Reshaping a minibinder against a Rhodospirillales thiol–disulfide interchange protein

The site posed a problem of covering a largely uncharged surface while satisfying the polar groups scattered across it. It combined a strand, a neighboring helix and loops rich in proline and aromatic residues, all on a putative thiol–disulfide interchange redox-active center transmembrane protein from Rhodospirillales.

The target sequence, possibly a single domain, was: MTAGGSTIDFQRLRGRVVLINFWATWCVPCVYEMPLLDRLQAKLKGTKATILPIAVDDGGKSNVEAFYKQHDLTHLAVIVDPDQQVGYFDANNPGGGIFPLYALPITYAIDPNGLIVGYIPGAAPWDSPSAMTLISYLKSH

The starting binder, 65 residues long, was: MKLFIVAEFFDEGGLKEKREEIVPFTLDNFEETVKYYSKKYKKEFEKLKKENGKDFYILKIFIKN

In silico complex, binder last:
């Protein structure tokens, strides 16, 4: 059993570029970029890169699943972290989280060795050619 | 105590600009300092996006020493 009904196994993600995207259904710029991320995930099928979109909504997984159905998101996994087991907002009350959430959306970039390269605050043009170039850069860092 | 701040800016041709700075902070103002520089580089990115066609940036802020 995992927090929010999903399990993230970072050991199995070694050898891959991982984009850990923190978002919420009530976050307007997050909603705008979710379809872009879904298209990027489709392009990444069969590659050594993947997106982990972690919803921070207080509600259960079903609320996020309804959002996916409403917005026709078919490639991204449904992952929730309502109890701050992965990300946290307040450094004085982080719960079990390891990724500080300075903004929403925020995307942490993880290289194939499992190292945090950095983060991308705010919405981004994830379905553009620049996204693939960024991923190629992360593969060598 | 010092923060090491790196901002890397990208277009479809790859990494095009890198900015580095080291800034002082105290334990009392650590979170505020991180938020300040995160906001600073977000503003810088919006400018580069409009004027220079950058699409992405990666920000890294960590403690030195």
């Amino acid at each position: 059993m995992t927090a929010g009904g999903s399990t993230i196994d970072f050991q199995r993600l070694r050898g891959r570029v991982v984009l850990i995207n923190f978002w919420a259904t009530w976050c307007v710029p997050c909603v705008y970029e979710m379809p872009l991320l879904d298209r990027l995930q489709a392009k990444l099928k069969g590659t050594k890169a993947t997106i982990l979109p972690i919803a921070v909504d207080d509600g259960g997984k079903s609320n996020v699943e309804a959002f996916y159905k409403q917005h026709d998101l078919t490639h991204l996994a449904v992952i929730v972290d309502p109890d701050q087991q992965v990300g946290y907002f307040d450094a004085n009350n982080p719960g079990g989280g390891i990724f500080p959430l300075y903004a929403l959306p925020i995307t942490y970039a993880i290289d194939p060795n499992g190292l945090i390269v950095g983060y991308i605050p705010g919405a981004a043009p994830w379905d553009s050619p620049s996204a693939m170039t960024l991923i190629s850069y992360l593969k060598s860092h | 105590m010092k923060l090491f701040i790196v901002a890397e800016f990208f277009d479809e041709g790859g990494l095009k600009e890198k900015r580095e700075e080291i800034v002082p902070f105290t334990l009392d103002n650590f979170e505020e300092t991180v938020k300040y520089y995160s906001k600073k580089y977000k503003k810088e990115f919006e400018k580069l996006k409009k004027e220079n066609g950058k699409d992405f940036y990666i920000l890294k802020i960590f403690i030195k020493n």

All structures were computed, so every effect on binding is a prediction rather than a measurement. At the start, the binder's third strand paired with the target's backbone at Y119, its first strand lay against the target helix bearing L134 and Y137, and its first helix faced the target loop around Y102. Each trial mutated the baseline, meaning the best design up to that point, and was compared with it.

Trial 1 made Y57L in the binder's third strand, where tyrosine had rested against target P121. The variant was predicted to bind better and became the baseline. Leucine kept the proline contact, while in the binder's helix K35 reached target Y102, S38 hydrogen-bonded to target Y119 and K42 met target P121. The smaller side chain may have let the helix settle closer.

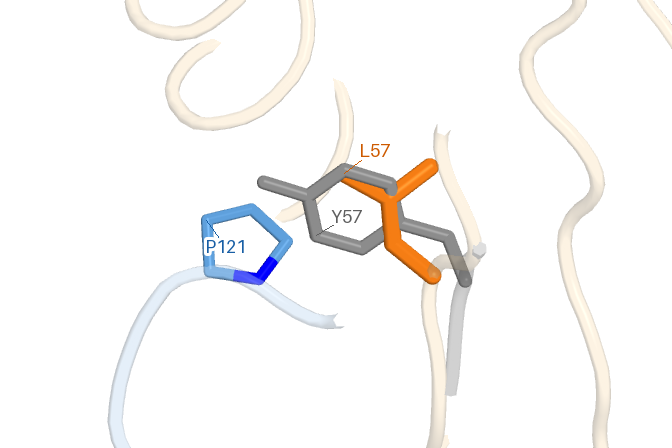
Y57L beside target P121, with the old side chain in gray, the new one in orange and the target in blue. Dashes in these pictures mark polar contacts in a single prediction; the text counts only contacts that most of the models share.

Trial 2 tested F56I next door, replacing a ring that lay among target A124, P125, W126, S130, A131 and L134. By the model, this design was far less likely to bind, and it was dropped. No reliable bound arrangement emerged. A shorter side chain that branches near the backbone probably could not fill the space between the target's loop and helix.

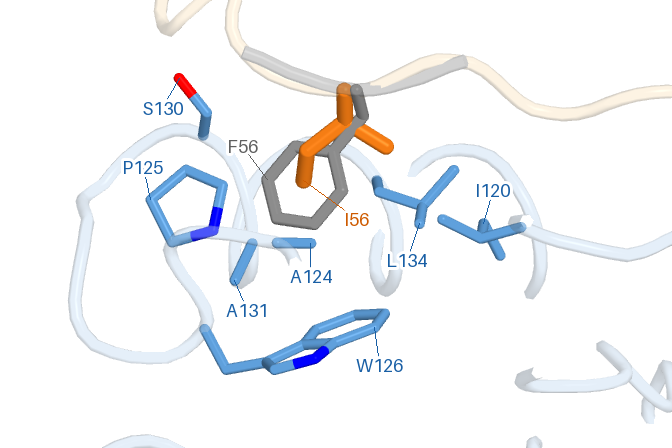
F56I among target residues including P125, W126 and L134.

Trial 3, F56Y, added a hydroxyl to the same ring in the same pocket. Predicted binding was far worse, so phenylalanine stayed. The model could not place this variant with confidence either. The pocket may have offered the hydroxyl neither room nor a hydrogen-bond partner.

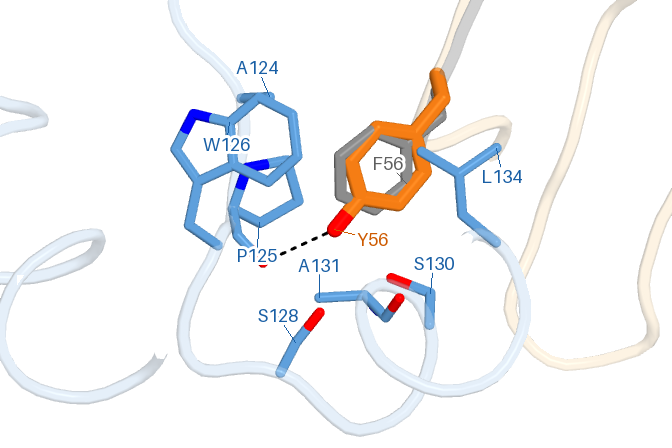
F56Y with target W126, S128, A131 and L134 nearby.

Trial 4 introduced E12V in a binder loop, where glutamate touched target P129 and had backbone hydrogen bonds with target S130 and T133. The variant was predicted to bind about as well as the baseline and was not adopted. Valine preserved all of these contacts, suggesting that they did not need the carboxylate.

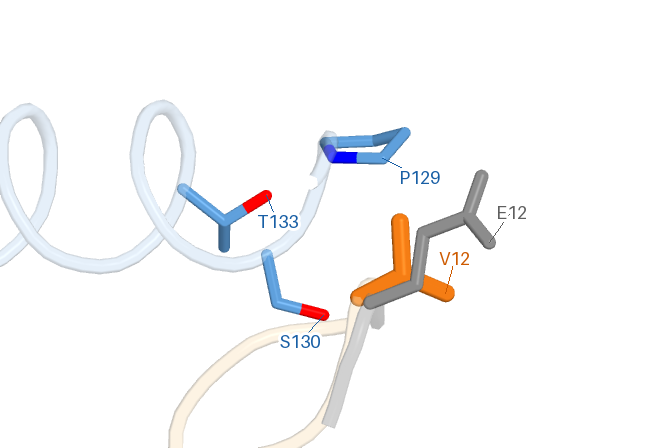
E12V next to target P129, S130 and T133.

Trial 5 made L59I at the third-strand residue that paired backbone to backbone with target Y119 and leaned on both Y119 and P121. The model rated it more likely to bind, and it was carried forward. Isoleucine had the same partners. Elsewhere, binder E31 gained a hydrogen bond to target Y88, while binder I58 and I61 lost touch with target L134 and Y119, respectively. These shifts did not clearly explain the gain, though isoleucine's preference for strands may have steadied the pairing.

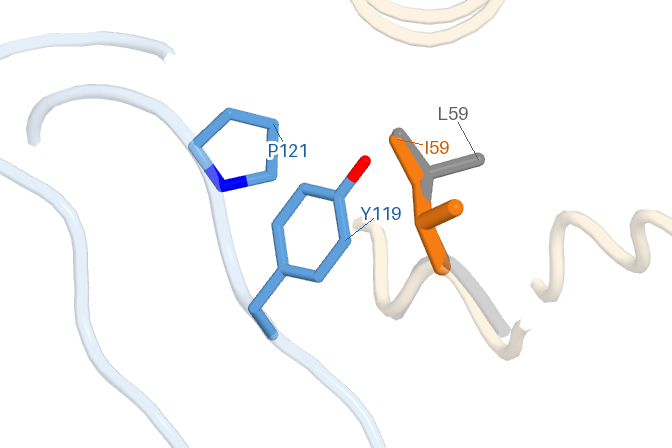
L59I against target Y119 and P121.

Trial 6 moved along the strand to K60Y. The lysine had lain against target V117 and hydrogen-bonded to target Y137. The mutant was predicted to bind worse and was set aside. Tyrosine still met V117 but lost the hydrogen bond, perhaps because a rigid ring could not position its polar tip as lysine did.

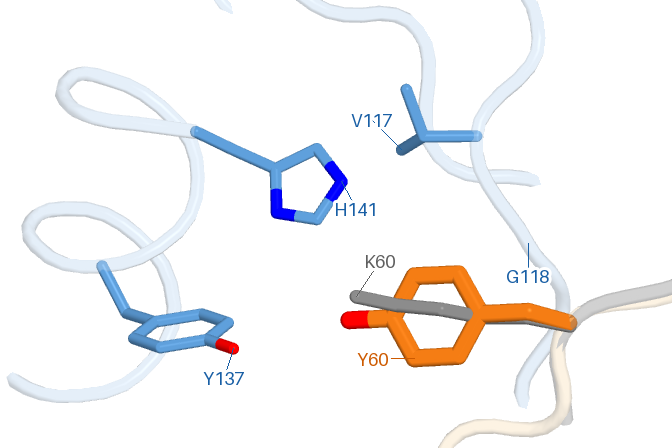
K60Y near target V117, Y137 and H141.

Trial 7 exchanged the same lysine, between target V117 and Y137, for a nonpolar ring with K60F. Binding was far less likely by the model, and lysine was retained. Phenylalanine touched target V117 and H141 but could not hydrogen-bond to Y137. Loss of that bond plausibly hurt both aromatic variants, although the contacts did not explain why this one fell further.

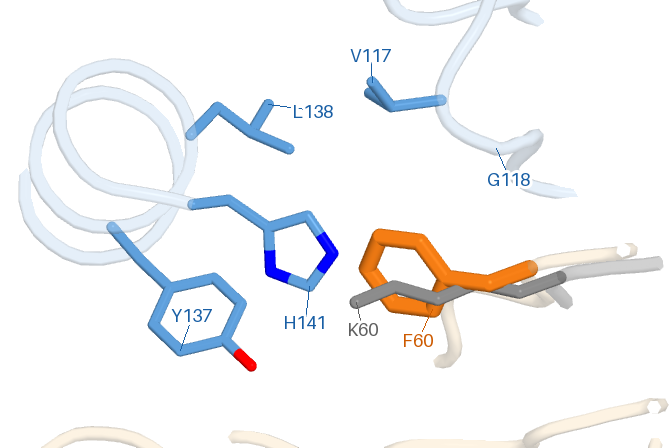
K60F with target V117, Y137, L138 and H141.

Trial 8 placed E31F in the binder's helix, where glutamate hydrogen-bonded to target Y88 and touched target A91. This design was predicted to bind better and became the baseline. The ring spread across target Y88, F89, A91, P100 and Y102. Covering that aromatic, nonpolar patch appeared to be worth more than the hydrogen bond. Removing the charge may also have helped, since E31 had sat near target D90 in the starting design.

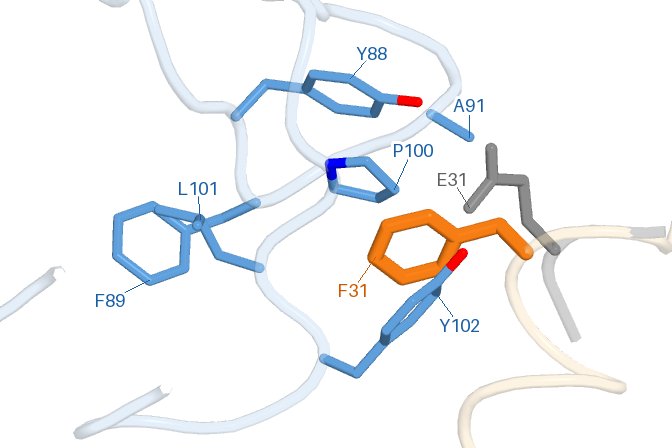
E31F among target Y88, F89, A91, P100 and Y102.

Trial 9 tried F56L at the ring lodged between the target's A124 to W126 loop and its helix. The variant was less likely to bind, by the model, and was rejected. Leucine reached only target S130 and L134, and binder D55 no longer nestled against S130. A new hydrogen bond from binder K42 to the backbone of target P121 and a contact between binder I58 and target Y119 did not compensate. Together with the isoleucine and tyrosine results, this suggested a pocket closely matched to phenylalanine.

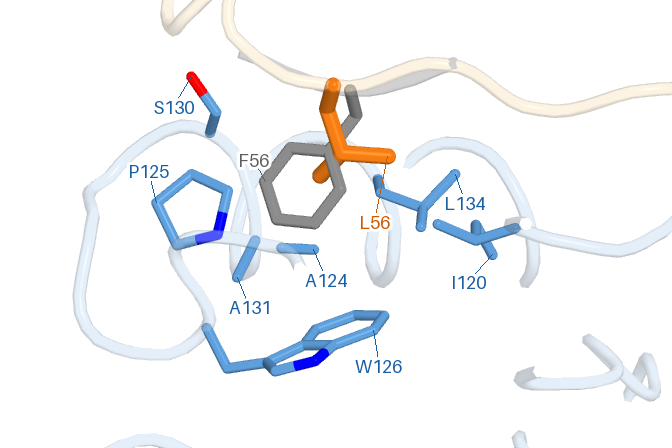
F56L with target A124, P125, W126, S130 and L134.

Trial 10, I59A, trimmed the binder side chain that lay over target Y119 and P121. It was predicted to bind far worse, so isoleucine remained. The model found no dependable complex. Alanine can make the same backbone hydrogen bonds, so the pairing probably also relied on a larger side chain to cover the target and support the strand.

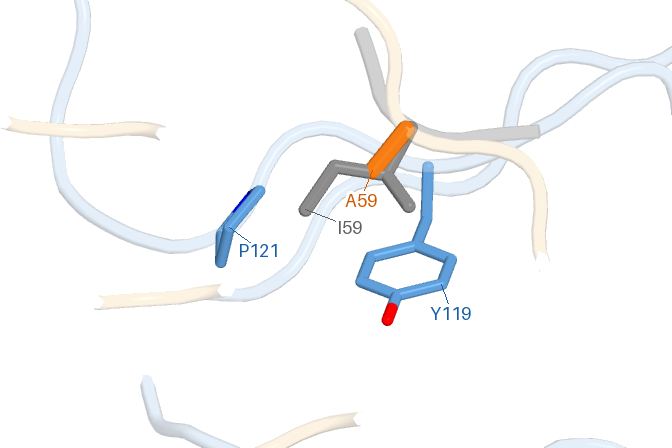
I59A beside target Y119 and P121.

Trial 11 made I58Q, at a third-strand residue touching target G118 and I120. The model judged binding far less likely, and the baseline stood. The variant's position on the target was uncertain. An amide here would presumably have had to shed water without finding replacement hydrogen bonds.

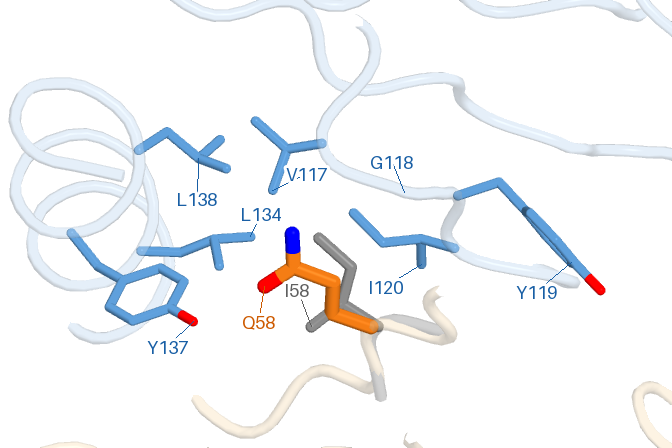
I58Q superimposed on the baseline's pose, near target G118, I120 and Y137.

Trial 12 put a charge at the same contact with target G118 and I120, through I58K. This too was predicted to bind far worse and was discarded. Again there was no trustworthy placement, consistent with the cost of burying a polar group in nonpolar surroundings.

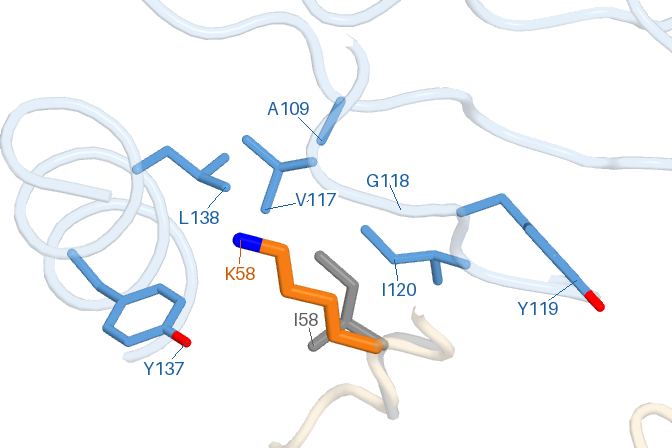
I58K superimposed on the baseline's pose, near target V117, G118, I120 and L138.

Trial 13 turned to the binder's first strand with F10V, where the ring covered target L134 and Y137. Predicted binding was worse, and phenylalanine was kept. Valine held on to Y137 but lost L134, while binder I58 picked up a contact with Y137. Valine was probably too short to span both helix residues.

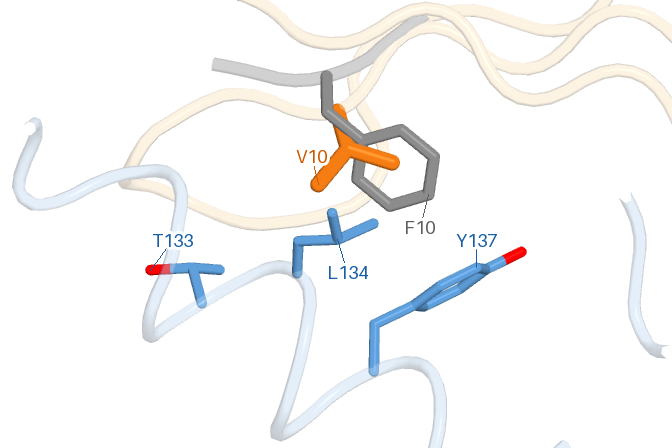
F10V facing target T133, L134 and Y137.

Trial 14 tested I58L, shifting the branch point of the side chain that met target G118 and I120. By the model it was more likely to bind, and it joined the baseline. Leucine kept both contacts and added target Y119 and Y137. It seemed to fill the space between the target's strand and helix more fully while staying nonpolar, unlike glutamine or lysine.

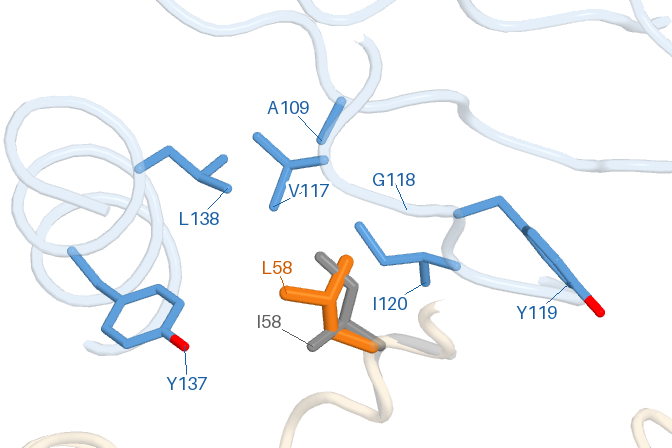
I58L among target G118, Y119, I120 and Y137.

Trial 15 made F31L in the binder's helix, replacing the ring that covered target Y88, F89, A91, P100 and Y102. The mutant was predicted to bind worse and was not kept. Leucine lost Y88 and F89, and binder V34 parted from target Y119. Nonpolar character alone was apparently no substitute for the breadth of a ring.

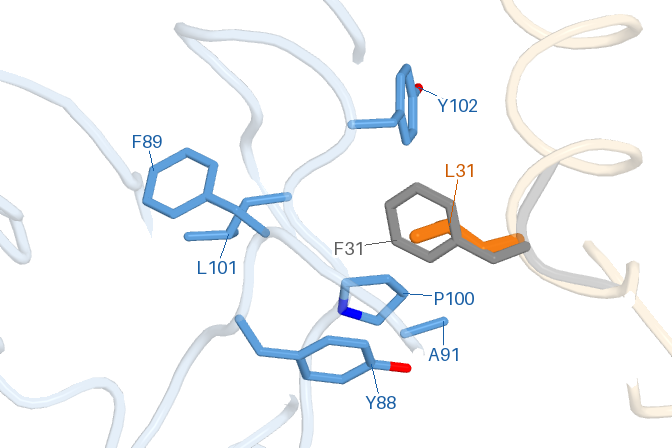
F31L with target Y88, F89, A91, P100 and Y102.

Trial 16 combined S38T, K42M and N52K in the binder's helix. S38 had touched and hydrogen-bonded to target Y119, K42 had rested on target P121, and N52 had made no lasting target contact. The combination was predicted to bind better, and all three mutations were carried forward. T38 kept serine's interactions and added target Y102 and P121, while M42 met target A103 as well as P121. K52 found no consistent partner on the target, and binder V34 lost target Y119. Added nonpolar coverage was a plausible cause, but no mutation was tested alone, so none could be singled out.

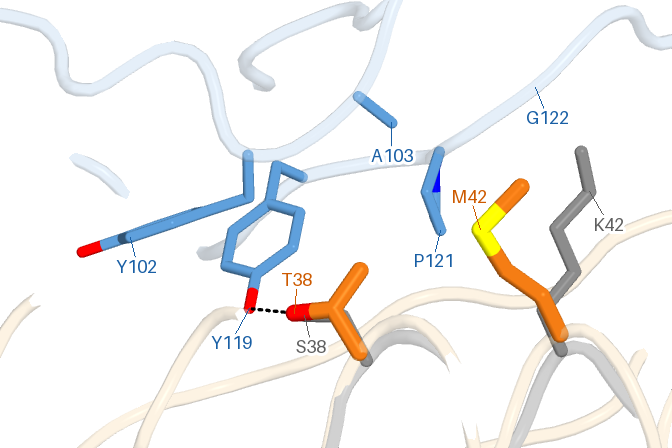
S38T and K42M near target Y102, A103, Y119 and P121.

Trial 17 repeated E12V on the new baseline, where the binder's glutamate still touched target P129 and had backbone hydrogen bonds with S130 and T133. The modeled likelihood of binding was essentially unchanged, and glutamate stayed. Valine again reproduced the contacts, implying that the loop's backbone mattered more than this side chain.

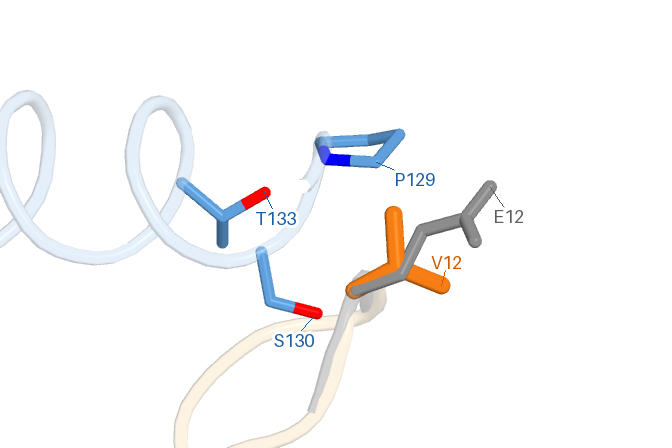
E12V alongside target P129, S130 and T133.

The best design came from trial 16 and carried E31F, S38T, K42M, N52K, Y57L, I58L and L59I. It was predicted to bind far better than the starting binder, and its interface was modeled with confidence.

Its sequence was: MKLFIVAEFFDEGGLKEKREEIVPFTLDNFFETVKYYTKKYMKEFEKLKKEKGKDFLLIKIFIKN

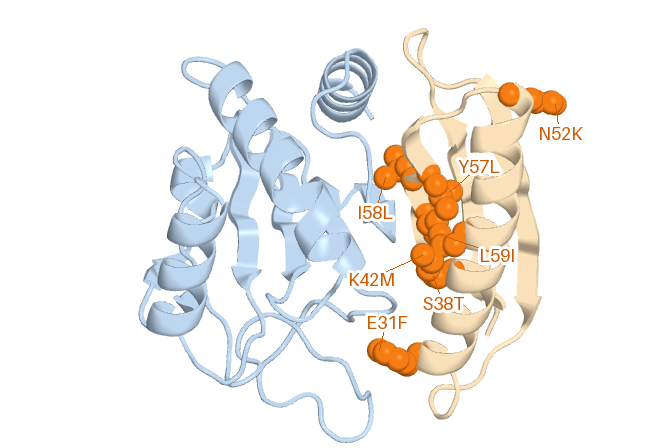
The whole final complex, with the target in pale blue, the binder in pale orange and the side chains that differ from the start as orange spheres.

The predictions favored a binder whose third strand paired with target Y119 and carried closely fitting nonpolar side chains. On that strand they preferred phenylalanine at 56 for the pocket by target W126 and L134, leucine over tyrosine at 57, leucine at 58 and isoleucine at 59, followed by a lysine at 60 able to hydrogen-bond to target Y137. On either side they favored aromatic rings, with binder F10 spanning target L134 and Y137 and binder F31 covering the patch around target Y88 and Y102. Binder T38 and M42 were supported only as part of a group with K52, while position 12 accepted glutamate or valine. The changes to avoid in the binder, by the model, were polar or charged residues at 58, alanine at 59, aromatic rings at 60, smaller aliphatic residues at 10, 31 or 56, and even an added hydroxyl on F56.